Interviewer: The binder covers a surface made largely of loops, with short helical stretches and part of a strand, on an isochorismatase-like domain-containing protein from Bacillales.

The target sequence is: MNALLVIDVQSGIVNGGDYKEELFLMEQVITDFKESNRPVIFIRHIDATEESPLNRSSIGSEIHPPFKDYSDYSIEKQTPSSFFQTELRQTLENLGVEHLFIIGFETEFCCMFTAIAAYDRGYKVTFIKDATGTTNTAESYDMQGLDIKRFVGTVLRWSSVIEVVNYAEYAEKYK

The starting design, a 65-residue minibinder, is: MRRPRISFSLRFAYRIALRLLKNLARRAADSEDGEMSPRDAELYKRAERYARLYERKLRRILRAQ

This is the structural model for those sequences.
Amino acid sequence: MNALLVIDVQSGIVNGGDYKEELFLMEQVITDFKESNRPVIFIRHIDATEESPLNRSSIGSEIHPPFKDYSDYSIEKQTPSSFFQTELRQTLENLGVEHLFIIGFETEFCCMFTAIAAYDRGYKVTFIKDATGTTNTAESYDMQGLDIKRFVGTVLRWSSVIEVVNYAEYAEKYK
Amino acid sequence: MRRPRISFSLRFAYRIALRLLKNLARRAADSEDGEMSPRDAELYKRAERYARLYERKLRRILRAQ
Repeated sequence: MNALLVIDVQSGIVNGGDYKEELFLMEQVITDFKESNRPVIFIRHIDATEESPLNRSSIGSEIHPPFKDYSDYSIEKQTPSSFFQTELRQTLENLGVEHLFIIGFETEFCCMFTAIAAYDRGYKVTFIKDATGTTNTAESYDMQGLDIKRFVGTVLRWSSVIEVVNYAEYAEKYK
Repeated sequence: MRRPRISFSLRFAYRIALRLLKNLARRAADSEDGEMSPRDAELYKRAERYARLYERKLRRILRAQ
């Protein structure tokens, strides 16, 4: 059984920049899974601090409204990994999932951390690089010339234990 | 009592708040009437409040060094 993890695609993150291309590809993957009756699991990062844009009471914590009705399951987290102290592992076991597909925010944080945590827990993992996005830049990391998506994708691919694809490669192989 | 530190979640939310402040202000400046939508204004207000809270917390930590 294949399942899709849609990580942190929330109003507080999406409205912080221009992610039209990433969101378009995310929606393509989501609809592929919905049309083939493969589970789509939304992960929400929830900050306990009342004032936070990602606090549960904030509209910033809600799933990006155009994606709101796609969710079969919704899991809340408070750390980079979608597995740490969440119901995700139990949900996947109940569904008989063996292969996870990763999209969402942020490429180099929650997406990467979750991909590694999933591999370590015995799941096959496919990281759909161009259907991920990040609010960070080379300047954020003081690393002139850094291409965050390319770097993360390269590291994960070189590991030989996580499959890394763009949308076209994903579609050819997995629909 | 544990030493004060800033968790990933706090730093992540701070970065999100800063991005919201910048992008929503730009969106308003690019709009026809120069104003934010009600949803944008709500997000902006939260982001502004949180950024101030985080910066006070950071200053307190630095003074304790």

How do they meet?

Designer: Binder helix 1 lays F8, F12, I16 and L20 along a surface that includes the target's H45, I13, G12 and P53. Helix 2 covers the target's loop from T49 to S58, plus I59. Every structure and outcome here is computed, and none rests on a binding measurement. Each candidate is compared with the running best, initially the starting design, and only improvements carry forward.

Interviewer: What happens with F12->I and L20->F together?

Designer: Computed binding goes down sharply. Binder F12 originally rests against the target's I13, H45, L54 and E106, and binder L20 against the target's G12, N15 and P53. The candidate cannot be placed reliably. Altered side-chain shape may spoil the fit, but neither substitution can be singled out.

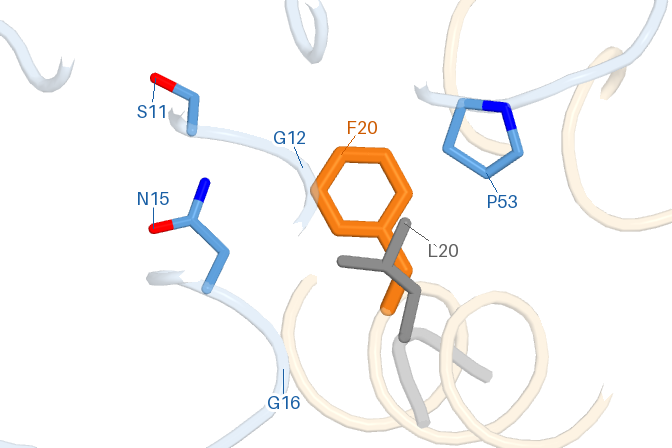
L20->F is shown with the old side chain gray, the new one orange, and target residues including G12, N15 and P53 blue. Each close-up shows one of several predicted models, with close polar atoms joined by dashes; the text goes by what most predictions agree on, which may be fewer bonds.

Interviewer: And R46->E, in helix 2?

Designer: It is predicted to be deleterious. Arginine hydrogen-bonds to the target's S57 and the backbone of its E50 and S52. Glutamate trades these for a bond to target S58. It cannot donate hydrogen bonds to backbone carbonyls, and its charge probably suits this acidic loop poorly.

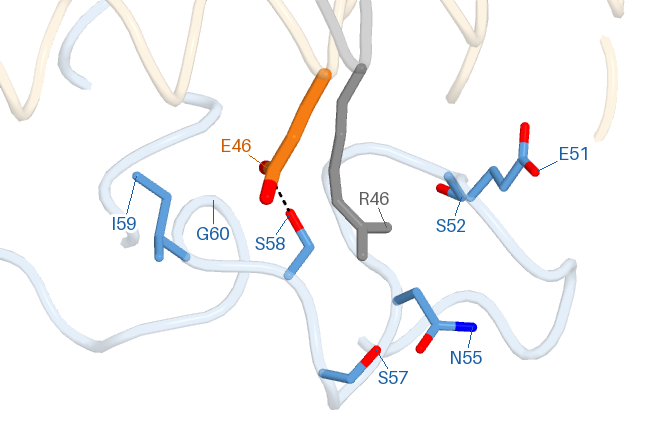
R46->E is shown beside target E51, S52, S57 and S58.

Interviewer: What about F8->L, in helix 1?

Designer: Predicted binding is essentially unchanged. Phenylalanine touches the target's H45, T79, P80 and F109, whereas leucine finds no lasting partner. The contacts do not explain why that loss costs so little.

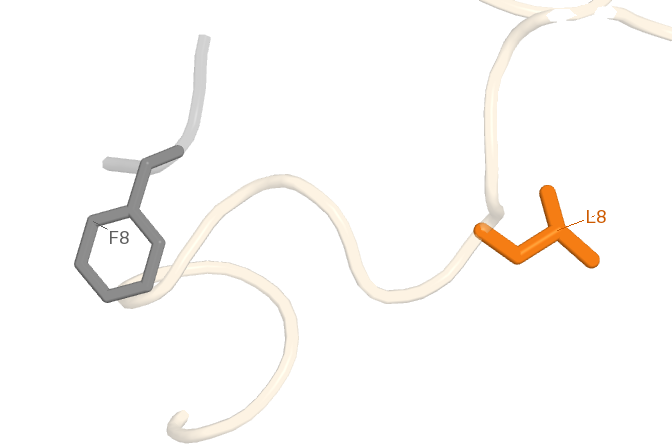
F8->L is shown with the old binder laid onto the new pose and no target residue close enough to draw.

Interviewer: Suppose F8->Y comes with A47->V.

Designer: The predicted effect is negative. Tyrosine keeps the target's H45, P80 and F109 but loses T79. In helix 2, valine sits against target P53, which alanine only grazes, while binder L20 loses that proline. Crowding is possible, though either substitution could be responsible.

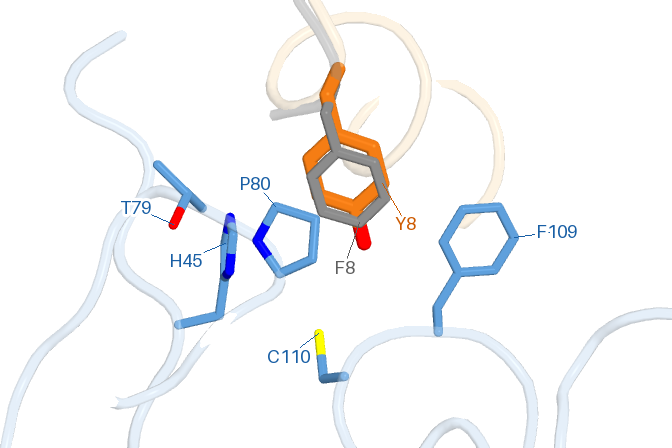
F8->Y is shown near target H45, T79, P80 and F109.

Interviewer: How does L20->Q fare?

Designer: Predicted binding is greatly reduced. Leucine fits against the target's G12, N15 and P53; glutamine merely brushes P53. Binder R27 also loses its hydrogen bond to target N15, and binder R39 its salt bridge to target E62. This spot appears to need a well-fitting nonpolar side chain.

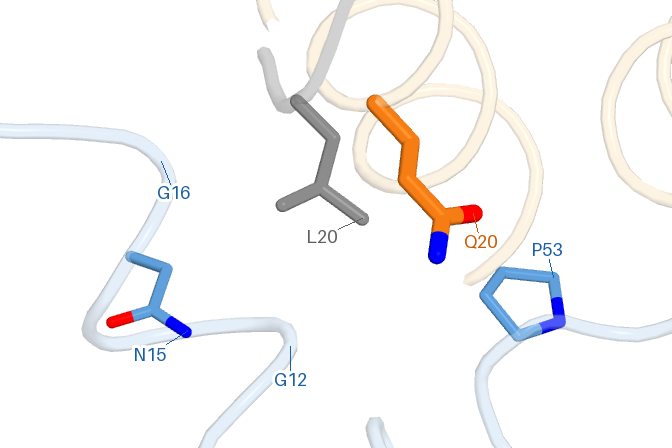
L20->Q is shown with target G12, N15, G16 and P53.

Interviewer: What comes of combining I16->R, L24->K and E42->V?

Designer: Computed binding falls steeply. Beforehand, binder I16 contacts target G12 and I13, binder L24 grazes target N15, and binder E42 leans on target I59. Afterward, the binding arrangement is too uncertain to read. A long, charged arginine may fit badly at position 16, but its effect is not isolated.

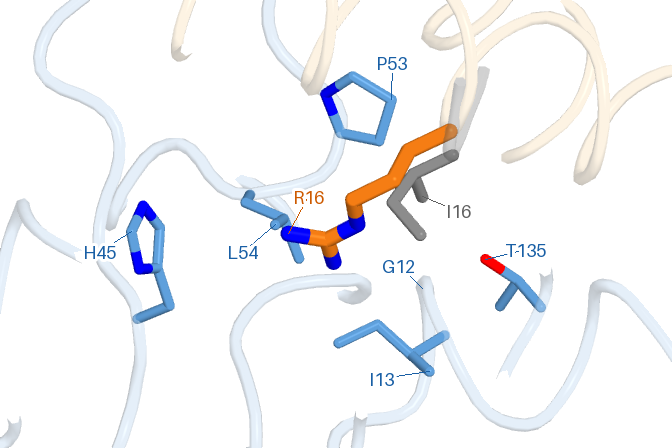
I16->R is shown laid onto the earlier design's pose, near target G12, I13, P53 and L54.

Interviewer: What does R15->Q do in helix 1?

Designer: It is predicted to be neutral. Arginine forms a salt bridge with target E106 and a hydrogen bond with target N136, and glutamine holds neither. Those interactions may scarcely repay the cost of taking polar groups out of water.

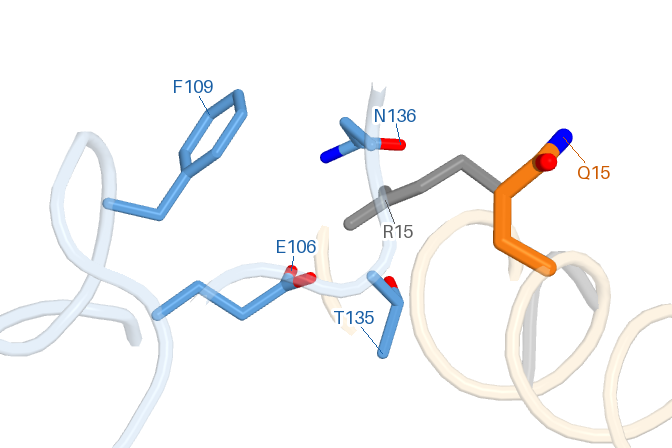
R15->Q is shown beside target E106, F109, T135 and N136.

Interviewer: And I16->V?

Designer: Computed binding goes up, making this the running best. Isoleucine contacts the target's G12 and I13; valine, one carbon smaller, contacts its G12, P53 and L54. Binder S9 gains a hydrogen bond to target D47, binder A13 meets that same aspartate, and binder A17 reaches target P53. The smaller side chain may let helix 1 settle closer.

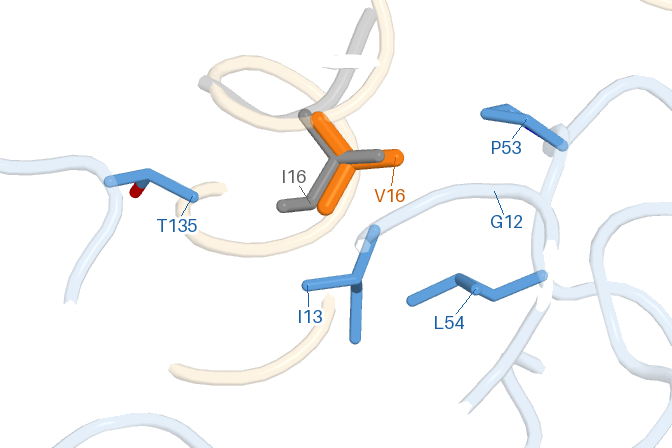
I16->V is shown among target G12, I13, P53 and L54.

Interviewer: With V16 in the binder, what about R15->K and R27->L?

Designer: The pair is predicted to be deleterious. Lysine loses the salt bridge to target E106 and only skims target N136, while leucine gives up the hydrogen bond to target N15. Since glutamine is tolerated at binder position 15, suspicion falls on R27->L, without proof.

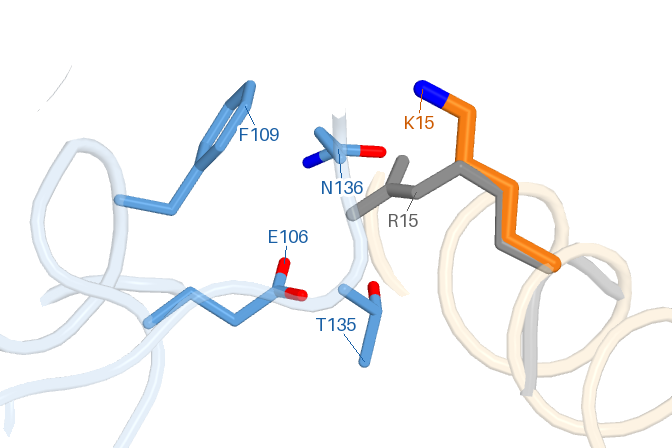
R15->K is shown near target E106, T135 and N136.

Interviewer: How about Y50->A, in helix 2?

Designer: Predicted binding stays about level, so tyrosine remains. Its ring spans the target's T49, E51, S52 and P53, while alanine reaches only E51. That broad coverage apparently adds little overall.

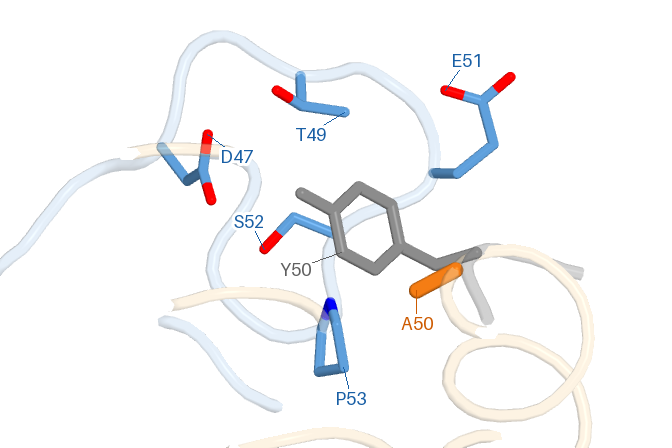
Y50->A is shown against target T49, E51, S52 and P53.

Interviewer: What follows from R46->N?

Designer: Computed binding goes down. In the running best, arginine hydrogen-bonds to the target's E50 backbone and S58 while lying along its E51, S52 and P53. Asparagine makes only glancing contact with target E51 and S58. It can donate hydrogen bonds but probably lacks the reach.

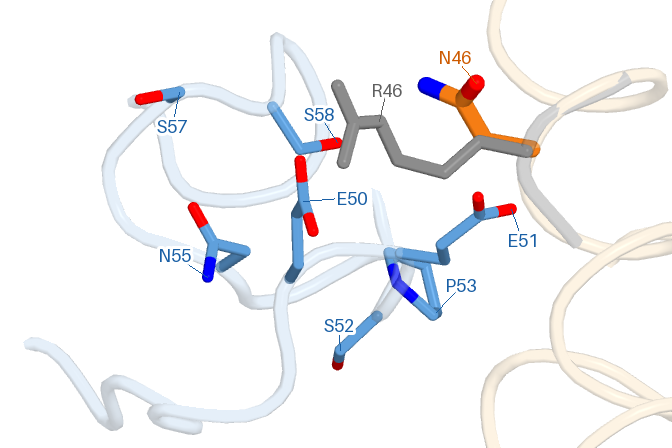
R46->N is shown with target E50, E51, P53 and S58.

Interviewer: And F12->Y together with L43->Q?

Designer: The predicted effect is neutral, and neither carries forward. Tyrosine retains phenylalanine's partners, adding target C110 and a hydrogen bond to target D8. Glutamine still touches target I59 and hydrogen-bonds to target N15, which leucine simply rests against. However, binder R27 loses its bond to that asparagine and binder L20 loses target P53, so gains and losses may cancel.

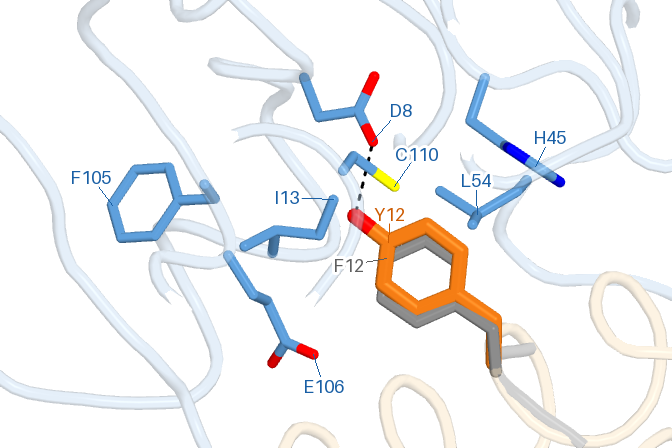
F12->Y is shown among target D8, I13, H45, L54 and E106.

Interviewer: What about F12->A, L24->H and R39->I?

Designer: The predicted effect is strongly negative, and no dependable placement emerges. Alanine removes the ring lying against target I13, H45 and L54. Isoleucine cannot reproduce arginine's hydrogen bond to target S11 or salt bridge to target E62. Histidine replaces a leucine that hardly meets target N15. The first two seem likelier causes, but their shares are unknown.

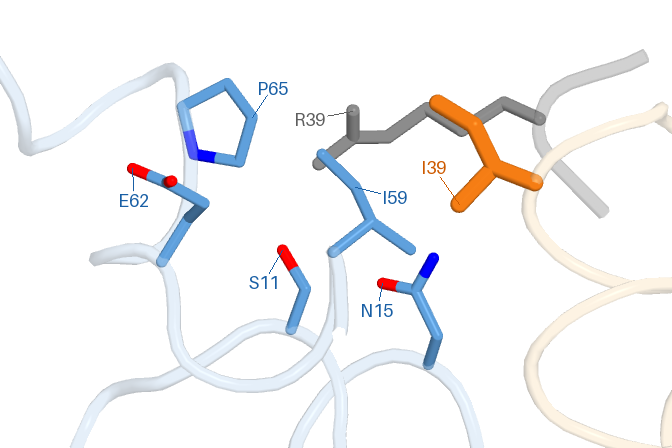
R39->I is shown near target S11, I59 and E62.

Interviewer: How does R46->H compare?

Designer: Predicted binding is reduced. Histidine touches the target's P53 and S58 and bonds to its E51 backbone, but loses arginine's bonds to E50 and S58. Together with glutamate and asparagine, this suggests the loop favors arginine's length, positive charge and multiple hydrogen-bond donors.

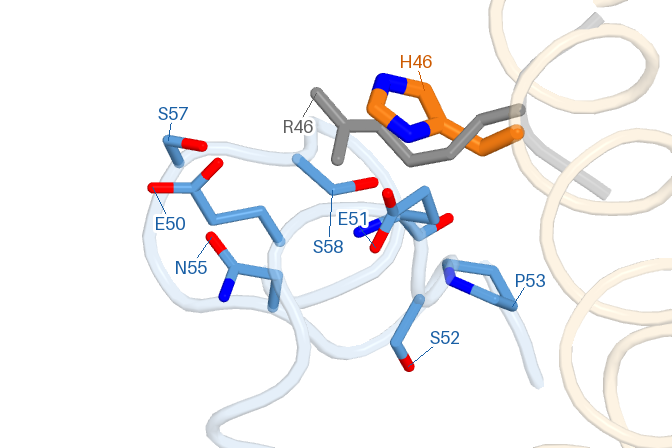
R46->H is shown beside target E50, E51, P53 and S58.

Interviewer: What happens with R19->S, E32->P and Y50->M?

Designer: Predicted binding is improved, and all three join the running best. Serine stays against target G16 and T135, without arginine's bond to the T135 backbone. Methionine keeps tyrosine's partners, and binder loop position 32 has no persistent target contact either way. Binder N23 gains target G17 and binder R49 regains target E51, though binder F8 and S9 lose target H45. Proline might stiffen the loop, but the contacts do not clearly explain the gain.

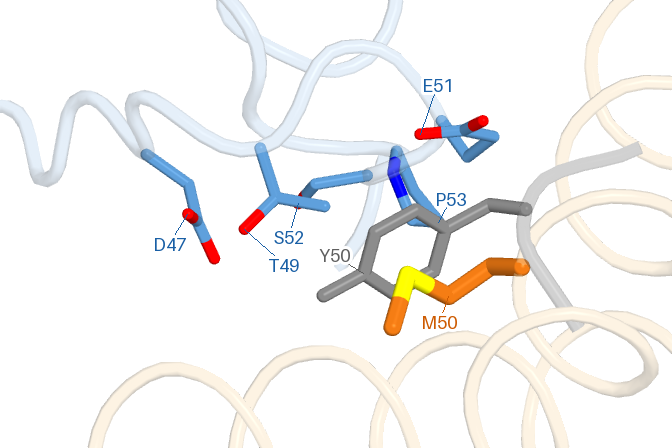
Y50->M is shown against target T49, E51, S52 and P53.

Interviewer: And L10->Q with L53->W?

Designer: The pair is predicted to be beneficial and is kept. In helix 1, glutamine lightly touches target D47 and T49, where leucine has no stable contact. In helix 2, tryptophan keeps leucine's contact with target E51 and adds T49, plausibly because its broad ring covers more loop. Binder F8 and S9 also recover target H45. Neither substitution can take sole credit.

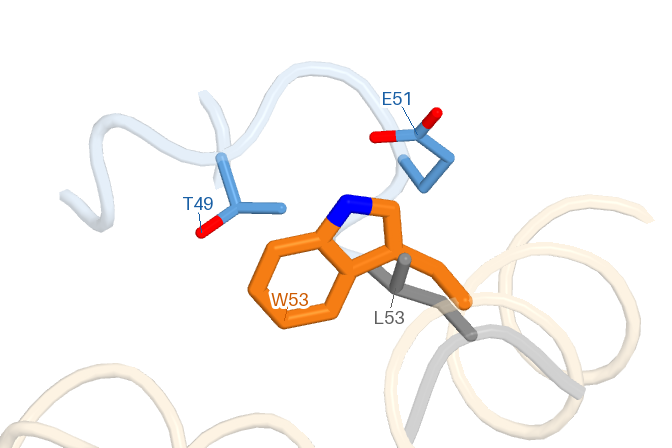
L53->W is shown beside target T49 and E51.

Interviewer: Which design comes out best overall?

Designer: That candidate, which carries L10->Q, I16->V, R19->S, E32->P, Y50->M and L53->W. Its predicted binding is far better than the starting design's, and its interface is modelled with confidence.

Its sequence is: MRRPRISFSQRFAYRVALSLLKNLARRAADSPDGEMSPRDAELYKRAERMARWYERKLRRILRAQ

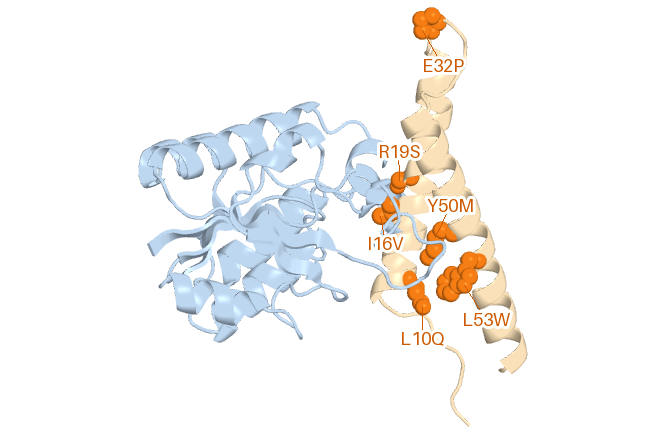
The final complex shows the target in pale blue and the binder in pale orange, with side chains that differ from the start as orange spheres.

Interviewer: So what does this target want from a binder?

Designer: On helix 1, the predictions favor closely fitting nonpolar side chains: valine at 16 and leucine at 20, both against target G12 and P53. An aromatic ring at binder position 12 also looks favored, although that evidence comes from combined substitutions. On helix 2, they favor arginine at 46, bonding to the acidic loop's backbone. Binder R27 and R39 may be worth keeping for their polar contacts, and binder M50 and W53 cover the loop in favorable combinations. Positions 8, 15 and 50 each tolerate a substitution that sheds contacts.

The predictions argue against glutamine at binder position 20 and shorter polar or acidic replacements at 46. More tentatively, they discourage a large charged residue at 16 or losing the ring at 12.